# Mutating a minibinder against a Sulfolobales HEPN domain protein

How can a small helical protein cover exposed aromatic rings while also accommodating the charged side chains beside them? Rings favor close nonpolar company, whereas charges need water or polar partners. This site on a HEPN domain-containing protein from Sulfolobales presents both to a 63-residue minibinder.

Target sequence: MSFLKDRAEEFLDNARYDLSKGYYNLTLFNVEQFIQLYAKYILYLKSGDYPKTHNILDLLKNVQLLYGDRCDIKDFINKNRDFLYVIYFSYTQGRYFGTQFSKEDAERSINVAELFRDIGRCLIT

Starting binder sequence: MDELERRVVEMAQKYGVDLDLIGEVVARAARIMRENGSVSNDDDDSEFMDAVETAAKRIVAQQ

Co-folded model of the target and the binder:
Amino acid sequence: MSFLKDRAEEFLDNARYDLSKGYYNLTLFNVEQFIQLYAKYILYLKSGDYPKTHNILDLLKNVQLLYGDRCDIKDFINKNRDFLYVIYFSYTQGRYFGTQFSKEDAERSINVAELFRDIGRCLIT
Amino acid sequence: MDELERRVVEMAQKYGVDLDLIGEVVARAARIMRENGSVSNDDDDSEFMDAVETAAKRIVAQQ
Repeated sequence: MSFLKDRAEEFLDNARYDLSKGYYNLTLFNVEQFIQLYAKYILYLKSGDYPKTHNILDLLKNVQLLYGDRCDIKDFINKNRDFLYVIYFSYTQGRYFGTQFSKEDAERSINVAELFRDIGRCLIT
Repeated sequence: MDELERRVVEMAQKYGVDLDLIGEVVARAARIMRENGSVSNDDDDSEFMDAVETAAKRIVAQQ
């Protein structure tokens, strides 16, 4: 099960690299993968299983339900709900090309990922 | 295909939006949600899907 955490961390590292290279669409793609896998990891730690969905909005809702409203998880979800949909759909962009993300979008996506990582560490301690 | 992705694709098709523009539909929907400033305590996707419909209509109107 540490596979989920290790792979999630690799995606976040890839996202940081992509941002540094100006690959903004790839940045959001890798952030989506990070959030998905890290959420599955912390759900697994609590309940021994996780939903088999790619929908990060559903995964984050499950994190809040299972761990309770601690470590600012509810505020994180509410404050970033609009952008979390953008991140979620960035994974599917290879099928539906039509958006070039800006540097600002990529930077915000990294900040969202880093904050979720910090929240997740808080929840599981 | 996740159910939310299906709902967005179906909404775009309802208004004749090119599937290559799904990313633009979502980006505009997110901006609409942010501009509205209200975030429901409701855990469903209804606010997002309303914004998706508005975005799809606007894209078509611009073409």

Every structure and effect on binding below comes from a prediction, so each is a plausible estimate and none is a measurement.

At the start, binder Leu4, Val8, Val26, Met33 and Phe48 gather around target Tyr85 and Phe89, while binder Arg34 and Asp43 form salt bridges with target Asp82 and Lys61, respectively. All mutations are in the binder. Each variant is built on and compared with the template, meaning the best design so far.

## p.Val9Phe and p.Phe48Ile

Q: What happens when helix 1 gains an aromatic ring and helix 3 gives one up?

A: Predicted binding is greatly reduced. In the template, Val9 rests on target Tyr96, and Phe48 on target Tyr85 and Phe89. The variant cannot be placed reliably on the target, so there are no new contacts to interpret, and neither mutation can be singled out.

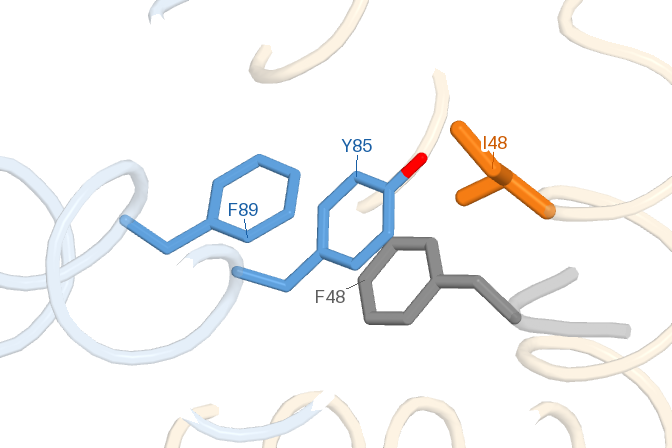
The p.Phe48Ile site, with the old side chain in gray, the new one in orange, and target Tyr85 and Phe89 in blue. The close-ups each come from a single predicted structure, whose polar contacts are dashed; the text goes by what most predictions agree on, which may be fewer bonds.

## p.Phe48Leu

Q: How does leucine compare with phenylalanine at this helix 3 position?

A: The modelled interaction gets weaker. Leu48 still meets target Tyr85 but no longer reaches Phe89, and binder Val26 loses target Val86. Leucine is hydrophobic but presumably too small to span both rings.

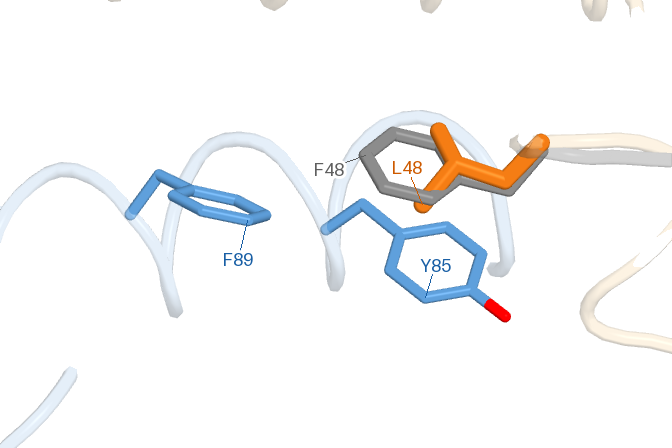
The p.Phe48Leu site beside target Tyr85 and Phe89.

## p.Val39Leu

Q: What does a longer nonpolar side chain do in the loop between helices 2 and 3?

A: Predicted binding is improved, and Leu39 enters the template. Val39 only grazes target Asn78, whereas Leu39 lies against target Asp82 and makes a backbone hydrogen bond to Arg81. Binder Arg34 also settles against that aspartate. Since valine has the same backbone groups, the new bond suggests a shift in the loop.

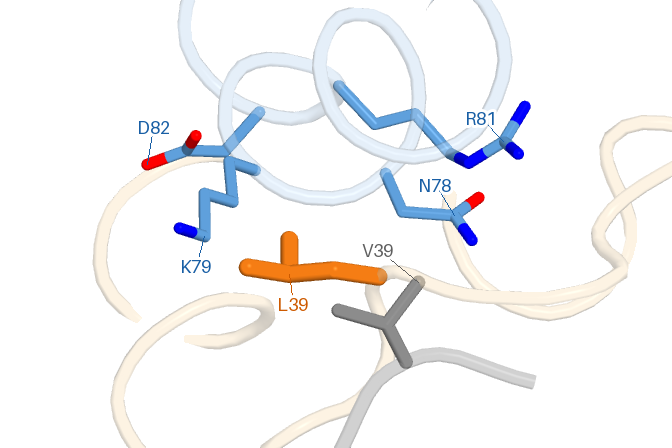
The p.Val39Leu site with target Asn78, Lys79, Arg81 and Asp82.

## p.Asn41Glu and p.Phe48Trp

Q: What follows from adding a negative charge to the loop and enlarging the helix 3 ring?

A: The variant scores below the template. Asn41 only brushes target Asn78 and Arg81, while Glu41 forms salt bridges with target Lys61 and Lys74. Trp48 keeps both aromatic partners. These contacts do not explain the decline, though exposed salt bridges often contribute little because water competes for the charges.

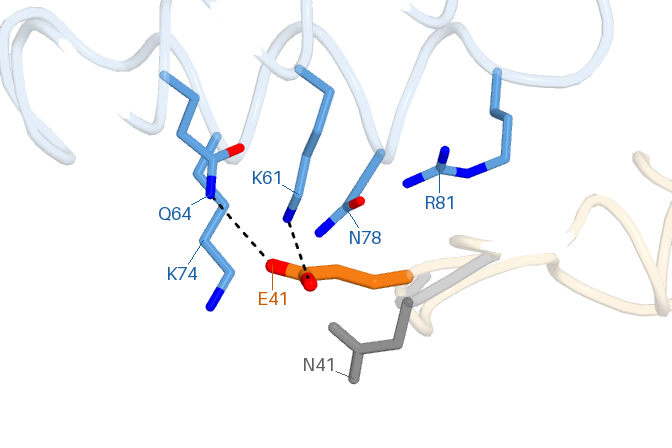
The p.Asn41Glu site with target Lys61, Lys74, Asn78 and Arg81.

## p.Asp42Asn

Q: What if a loop carboxylate becomes a neutral amide of similar size?

A: The mutation is computed to be unfavorable. Asp42 sits against target Arg81, which Asn42 hardly reaches. The negative charge may help hold the loop near this positive side chain.

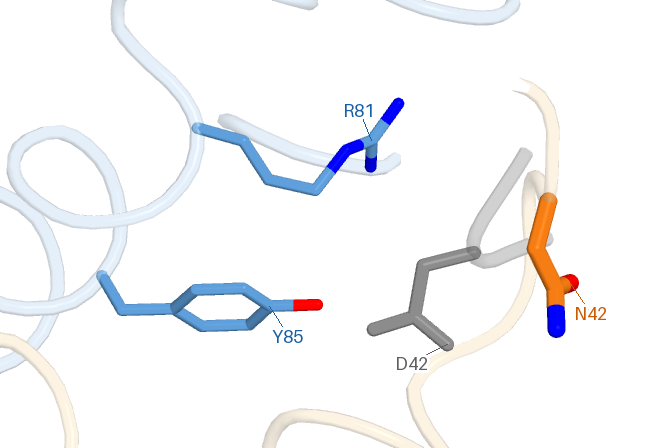
The p.Asp42Asn site near target Arg81 and Tyr85.

## p.Asp42Thr and p.Asp45Ala

Q: How does the complex respond when two loop aspartates become threonine and alanine?

A: The modelled interaction gets much weaker. Thr42 trades packing against target Arg81 for a backbone hydrogen bond to it. Ala45 loses the hydrogen bond and nearly all the contact that Asp45 makes with target Tyr85. That is a plausible cost, although the pair does not isolate it.

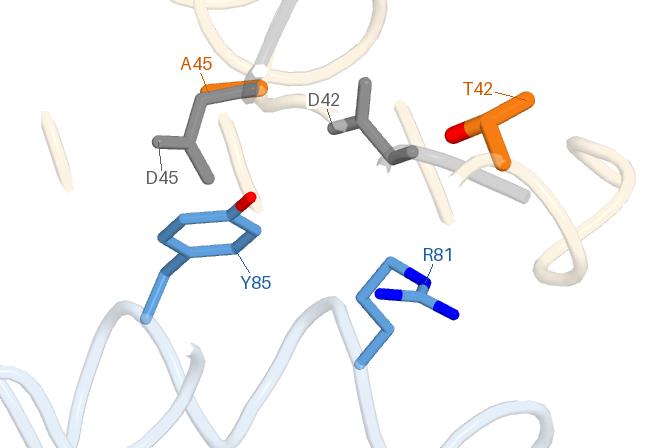
The p.Asp42Thr and p.Asp45Ala sites with target Arg81 and Tyr85.

## p.Asp20His and p.Ser40Gly

Q: What is the effect of histidine in helix 2 together with glycine in the loop?

A: The pair is predicted to stabilize the complex, and both join the template. His20 leans on target Phe97, which Asp20 only skims. Gly40 makes a backbone hydrogen bond to target Arg81, where Ser40 has marginal contact. Ring packing, glycine's backbone freedom, or both could be responsible.

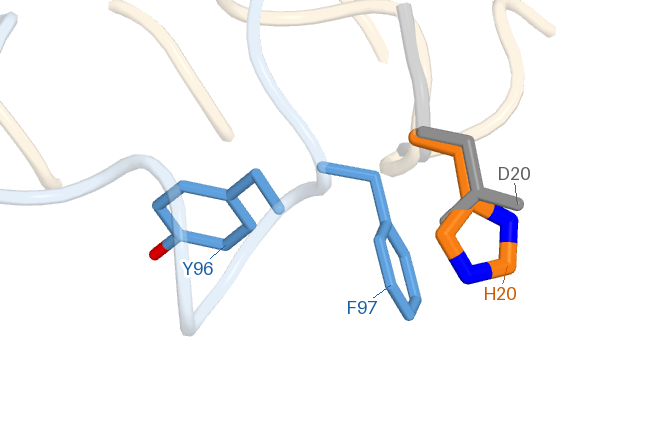
The p.Asp20His site beside target Tyr96 and Phe97.

## p.Val9Leu and p.Ala30Arg

Q: What comes of a larger hydrophobic residue in helix 1 and a positive charge in helix 2?

A: The variant scores far below the template and has no dependable binding arrangement. Val9 normally contacts target Tyr96, and Ala30 target Asp82. Arginine might seem a natural partner for aspartate, but it may not fit alanine's space. Leu9 could also contribute.

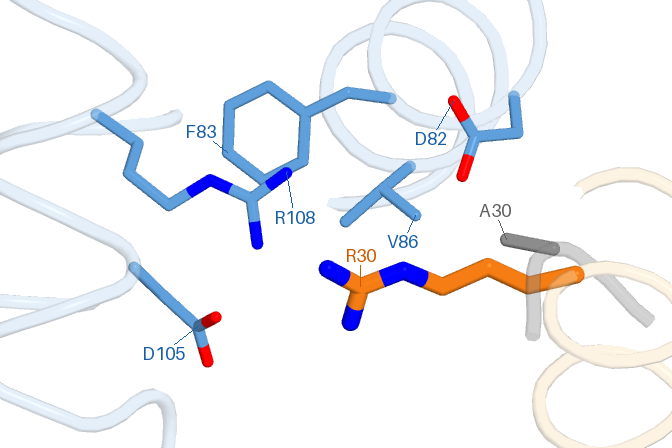
The p.Ala30Arg site with target Asp82, Phe83, Val86, Asp105 and Arg108.

## p.Asp2Phe and p.His20Tyr

Q: How do phenylalanine near the N terminus and tyrosine in helix 2 fare?

A: Predicted binding is reduced. Phe2 meets target His54, giving up the hydrogen bond and packing of Asp2 with target Tyr88. Tyr20 exchanges contact with target Phe97 for a bond between its backbone and that of target Gly98. Binder Glu5 and Val9 also stop packing against target Tyr96, so the cost may be distributed.

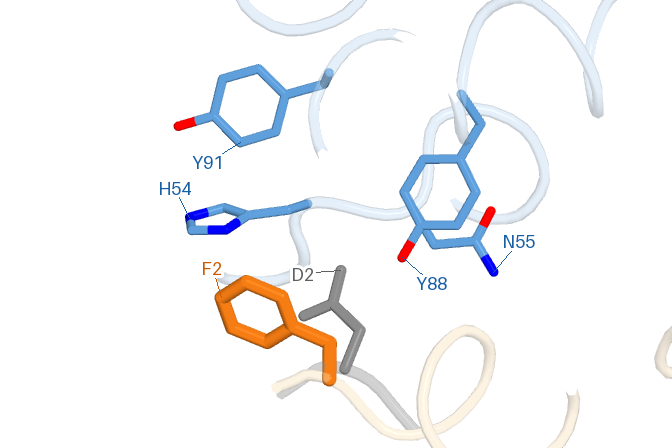
The p.Asp2Phe site with target His54, Asn55, Tyr88 and Tyr91.

## p.His20Trp and p.Phe48Tyr

Q: What happens when ring-bearing side chains in helices 2 and 3 both grow?

A: The pair is computed to be strongly unfavorable. Trp20 leaves target Phe97 and only grazes Tyr96 and Gly98. Tyr48 keeps its aromatic partners, but binder Leu4 loses target Phe89 and binder Val26 loses target Val86, suggesting a looser central fit.

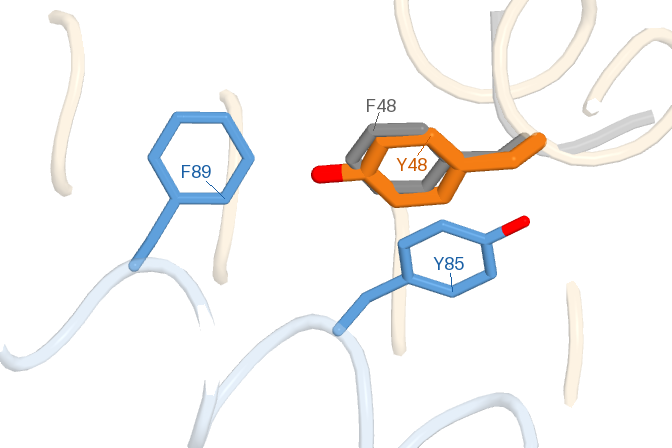
The p.Phe48Tyr site with target Tyr85 and Phe89.

## p.His20Leu and p.Ala30Asn

Q: What if helix 2 trades its histidine for leucine and an alanine for asparagine?

A: This is predicted to destabilize the complex greatly. His20 and Ala30 contact target Phe97 and Asp82, respectively, but the variant's placement is too uncertain to assign contacts. Both variants that enlarge Ala30 fare very poorly, hinting at limited room, though each carries a second mutation.

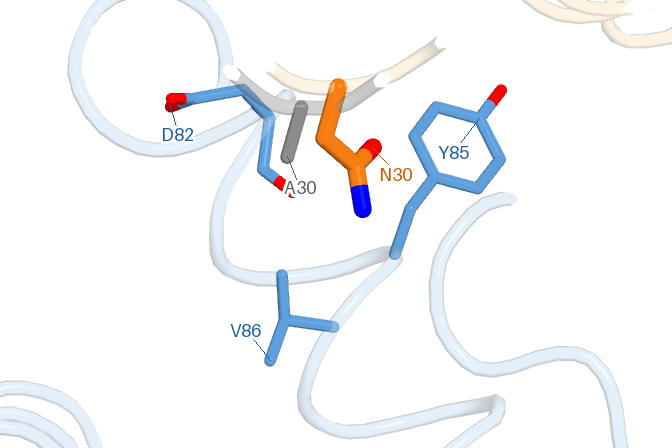
The p.Ala30Asn site with target Asp82, Tyr85 and Val86.

## p.Phe48Tyr

Q: What does adding a hydroxyl to the helix 3 ring do by itself?

A: The modelled interaction gets weaker. Tyr48 still spans target Tyr85 and Phe89, but packing is lost between binder Asp2 and target Tyr88, and between binder Arg34 and target Asp82. Accommodating the polar hydroxyl may shift the binder. The larger drop alongside p.His20Trp suggests that tryptophan adds its own penalty there.

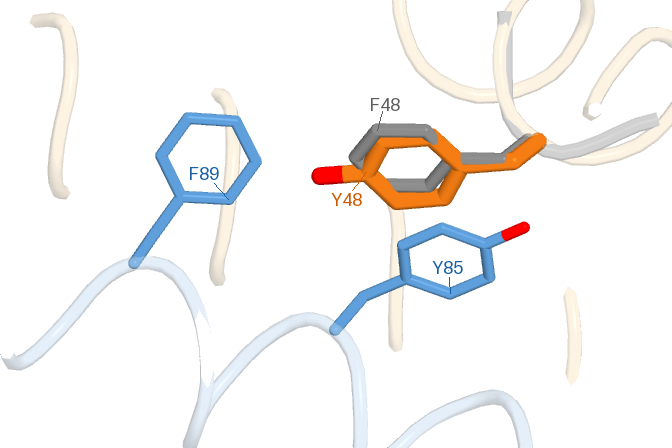
Target Tyr85 and Phe89 around the p.Phe48Tyr site.

## p.Gly23Ala

Q: What follows when a helix 2 glycine gains a methyl group?

A: The variant scores below the template. Gly23 makes a backbone hydrogen bond to target Thr99, whereas Ala23 merely brushes target Gln93 and Thr99. The methyl apparently disrupts that close approach without supplying much packing in return.

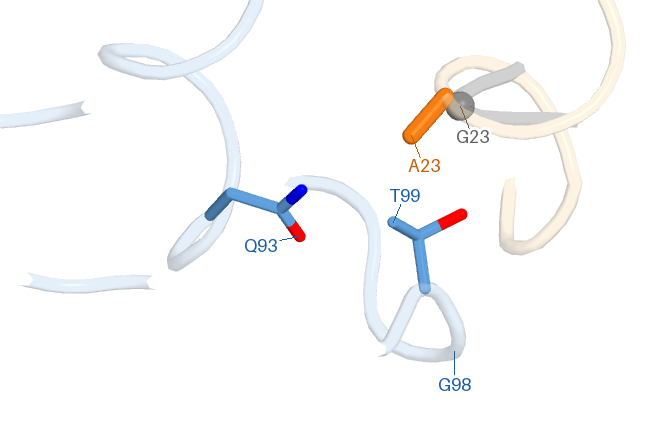
The p.Gly23Ala site with target Gln93, Gly98 and Thr99.

## p.Asp2Ser

Q: How does a small, neutral hydroxyl compare with the carboxylate near the N terminus?

A: Predicted binding is reduced. Ser2 preserves the hydrogen bond to target Tyr88 but lacks aspartate's packing against it. Size or charge therefore seems to matter beyond hydrogen bonding alone.

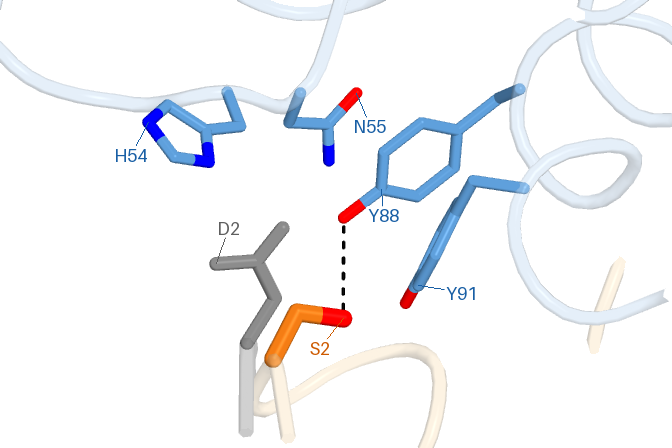
The p.Asp2Ser site with target His54, Asn55, Tyr88 and Tyr91.

## p.Asp2Val and p.Gly23Val

Q: What does valine do when placed both near the N terminus and in helix 2?

A: The combination is computed to be unfavorable. Val23 replaces glycine's backbone bond with packing against target Gln93, Thr99 and Phe101. Val2, however, leaves target Tyr88 and finds no lasting partner, while binder Glu5 loses target Arg95 and Tyr96. These losses could mask a benefit from Val23.

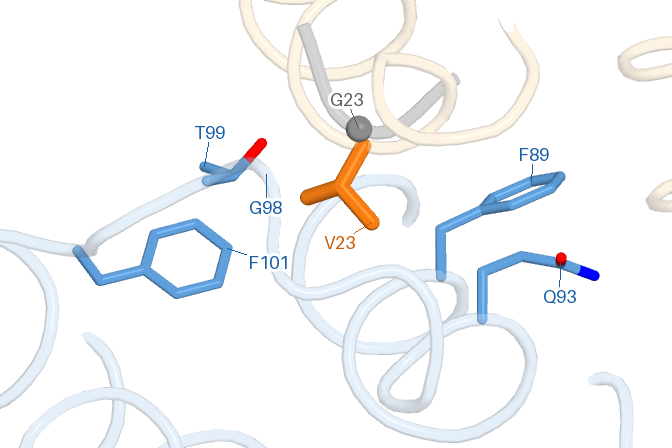
The p.Gly23Val site with target Phe89, Gln93, Thr99 and Phe101.

## p.Phe48Val

Q: What if a short, branched side chain replaces the helix 3 ring?

A: Predicted binding is sharply reduced, and no trustworthy bound arrangement emerges. Valine presumably cannot bridge target Tyr85 and Phe89 as Phe48 does. This fits the milder decline with the longer leucine.

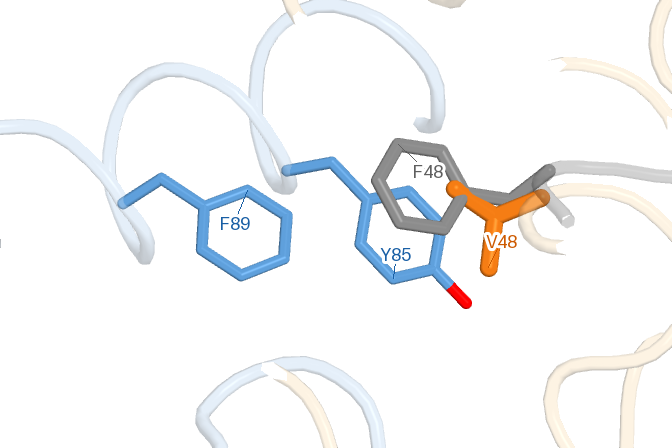
The p.Phe48Val site beside target Tyr85 and Phe89.

## p.Gly23Leu and p.Leu39Thr

Q: What results when helix 2 gains a leucine and the loop's leucine becomes threonine?

A: The modelled interaction gets stronger, and both mutations are kept. Leu23 gives up glycine's backbone bond but nestles among target Phe89, Ser90, Thr99 and Phe101. Leu39 by now only skims target Asn78 and Lys79, and Thr39 is similarly peripheral. Binder Asp2 gains hydrogen bonds to target Thr53 and Asn55, despite nearing the like-charged Asp58, while binder Glu5 loses target Arg95 and Tyr96. Leucine plausibly buries enough surface to repay the lost bond where alanine cannot, but Thr39 may share the credit.

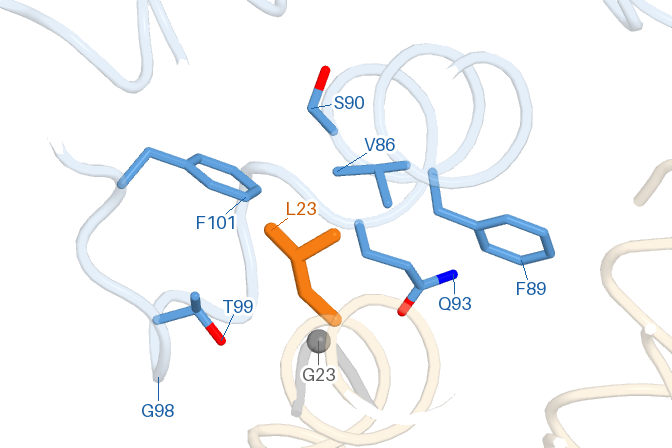
The p.Gly23Leu site with target Phe89, Ser90, Thr99 and Phe101.

## p.Leu23Ala and p.Val26Ser

Q: How does helix 2 fare with two smaller side chains, one of them polar?

A: The variant scores far below the template. Ala23 contacts target Gln93 and makes a backbone hydrogen bond to Thr92, but loses leucine's partners. Ser26 retains target Phe89 while losing Tyr85 and Val86. Thinner nonpolar coverage is the likely cause, with each mutation's share unresolved.

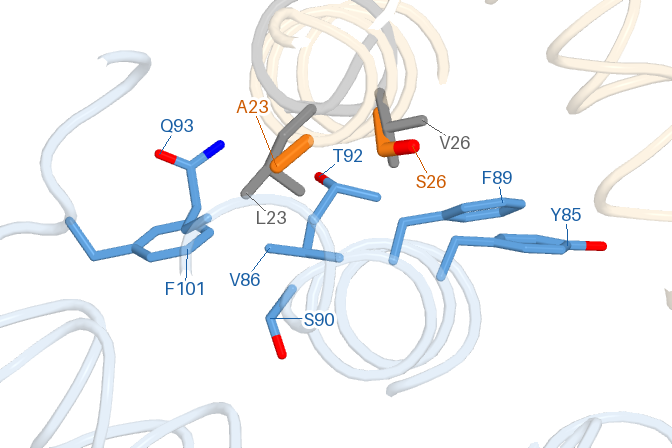
The p.Leu23Ala and p.Val26Ser sites with target Tyr85, Val86, Phe89, Thr92, Gln93 and Phe101.

## The resulting design

The best design carries p.Asp20His, p.Gly23Leu, p.Val39Thr and p.Ser40Gly. It scores far above the start, and its interface is predicted with confidence.

Final binder sequence: MDELERRVVEMAQKYGVDLHLILEVVARAARIMRENGSTGNDDDDSEFMDAVETAAKRIVAQQ

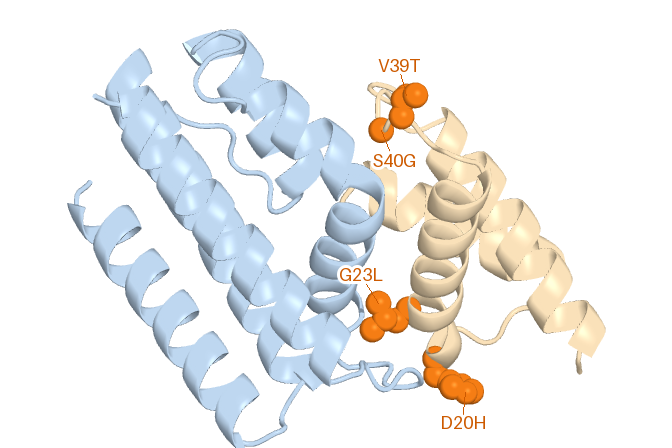
The whole final complex, with the target pale blue, the binder pale orange, and side chains that differ from the start as orange spheres.

## What this target wants from a binder

The predictions favor a nonpolar cover over target Tyr85 and Phe89, supplied by binder Leu4, Val8, Leu23, Val26, Met33 and Phe48. At binder position 48, phenylalanine outperforms leucine, valine and tyrosine in direct comparisons. Position 23 appears to suit either glycine's close backbone approach or a leucine reaching target Phe101, with alanine offering neither.

Around this center, they favor specific polar partners: binder Asp2 with target Thr53, Asn55 and Tyr88, and binder Arg34 with target Asp82. The binder loop engages target Arg81 and Tyr85 through the Gly40 backbone and Asp42, Asp43 and Asp45. Binder His20 and Thr39 are retained but make no firm contact in the final model.

The predictions argue against replacing binder Phe48 or neutralizing Asp2 or Asp42. On the less direct evidence of paired mutations, they also discourage enlarging binder Ala30, removing Asp45, or shrinking Leu23 and Val26 together.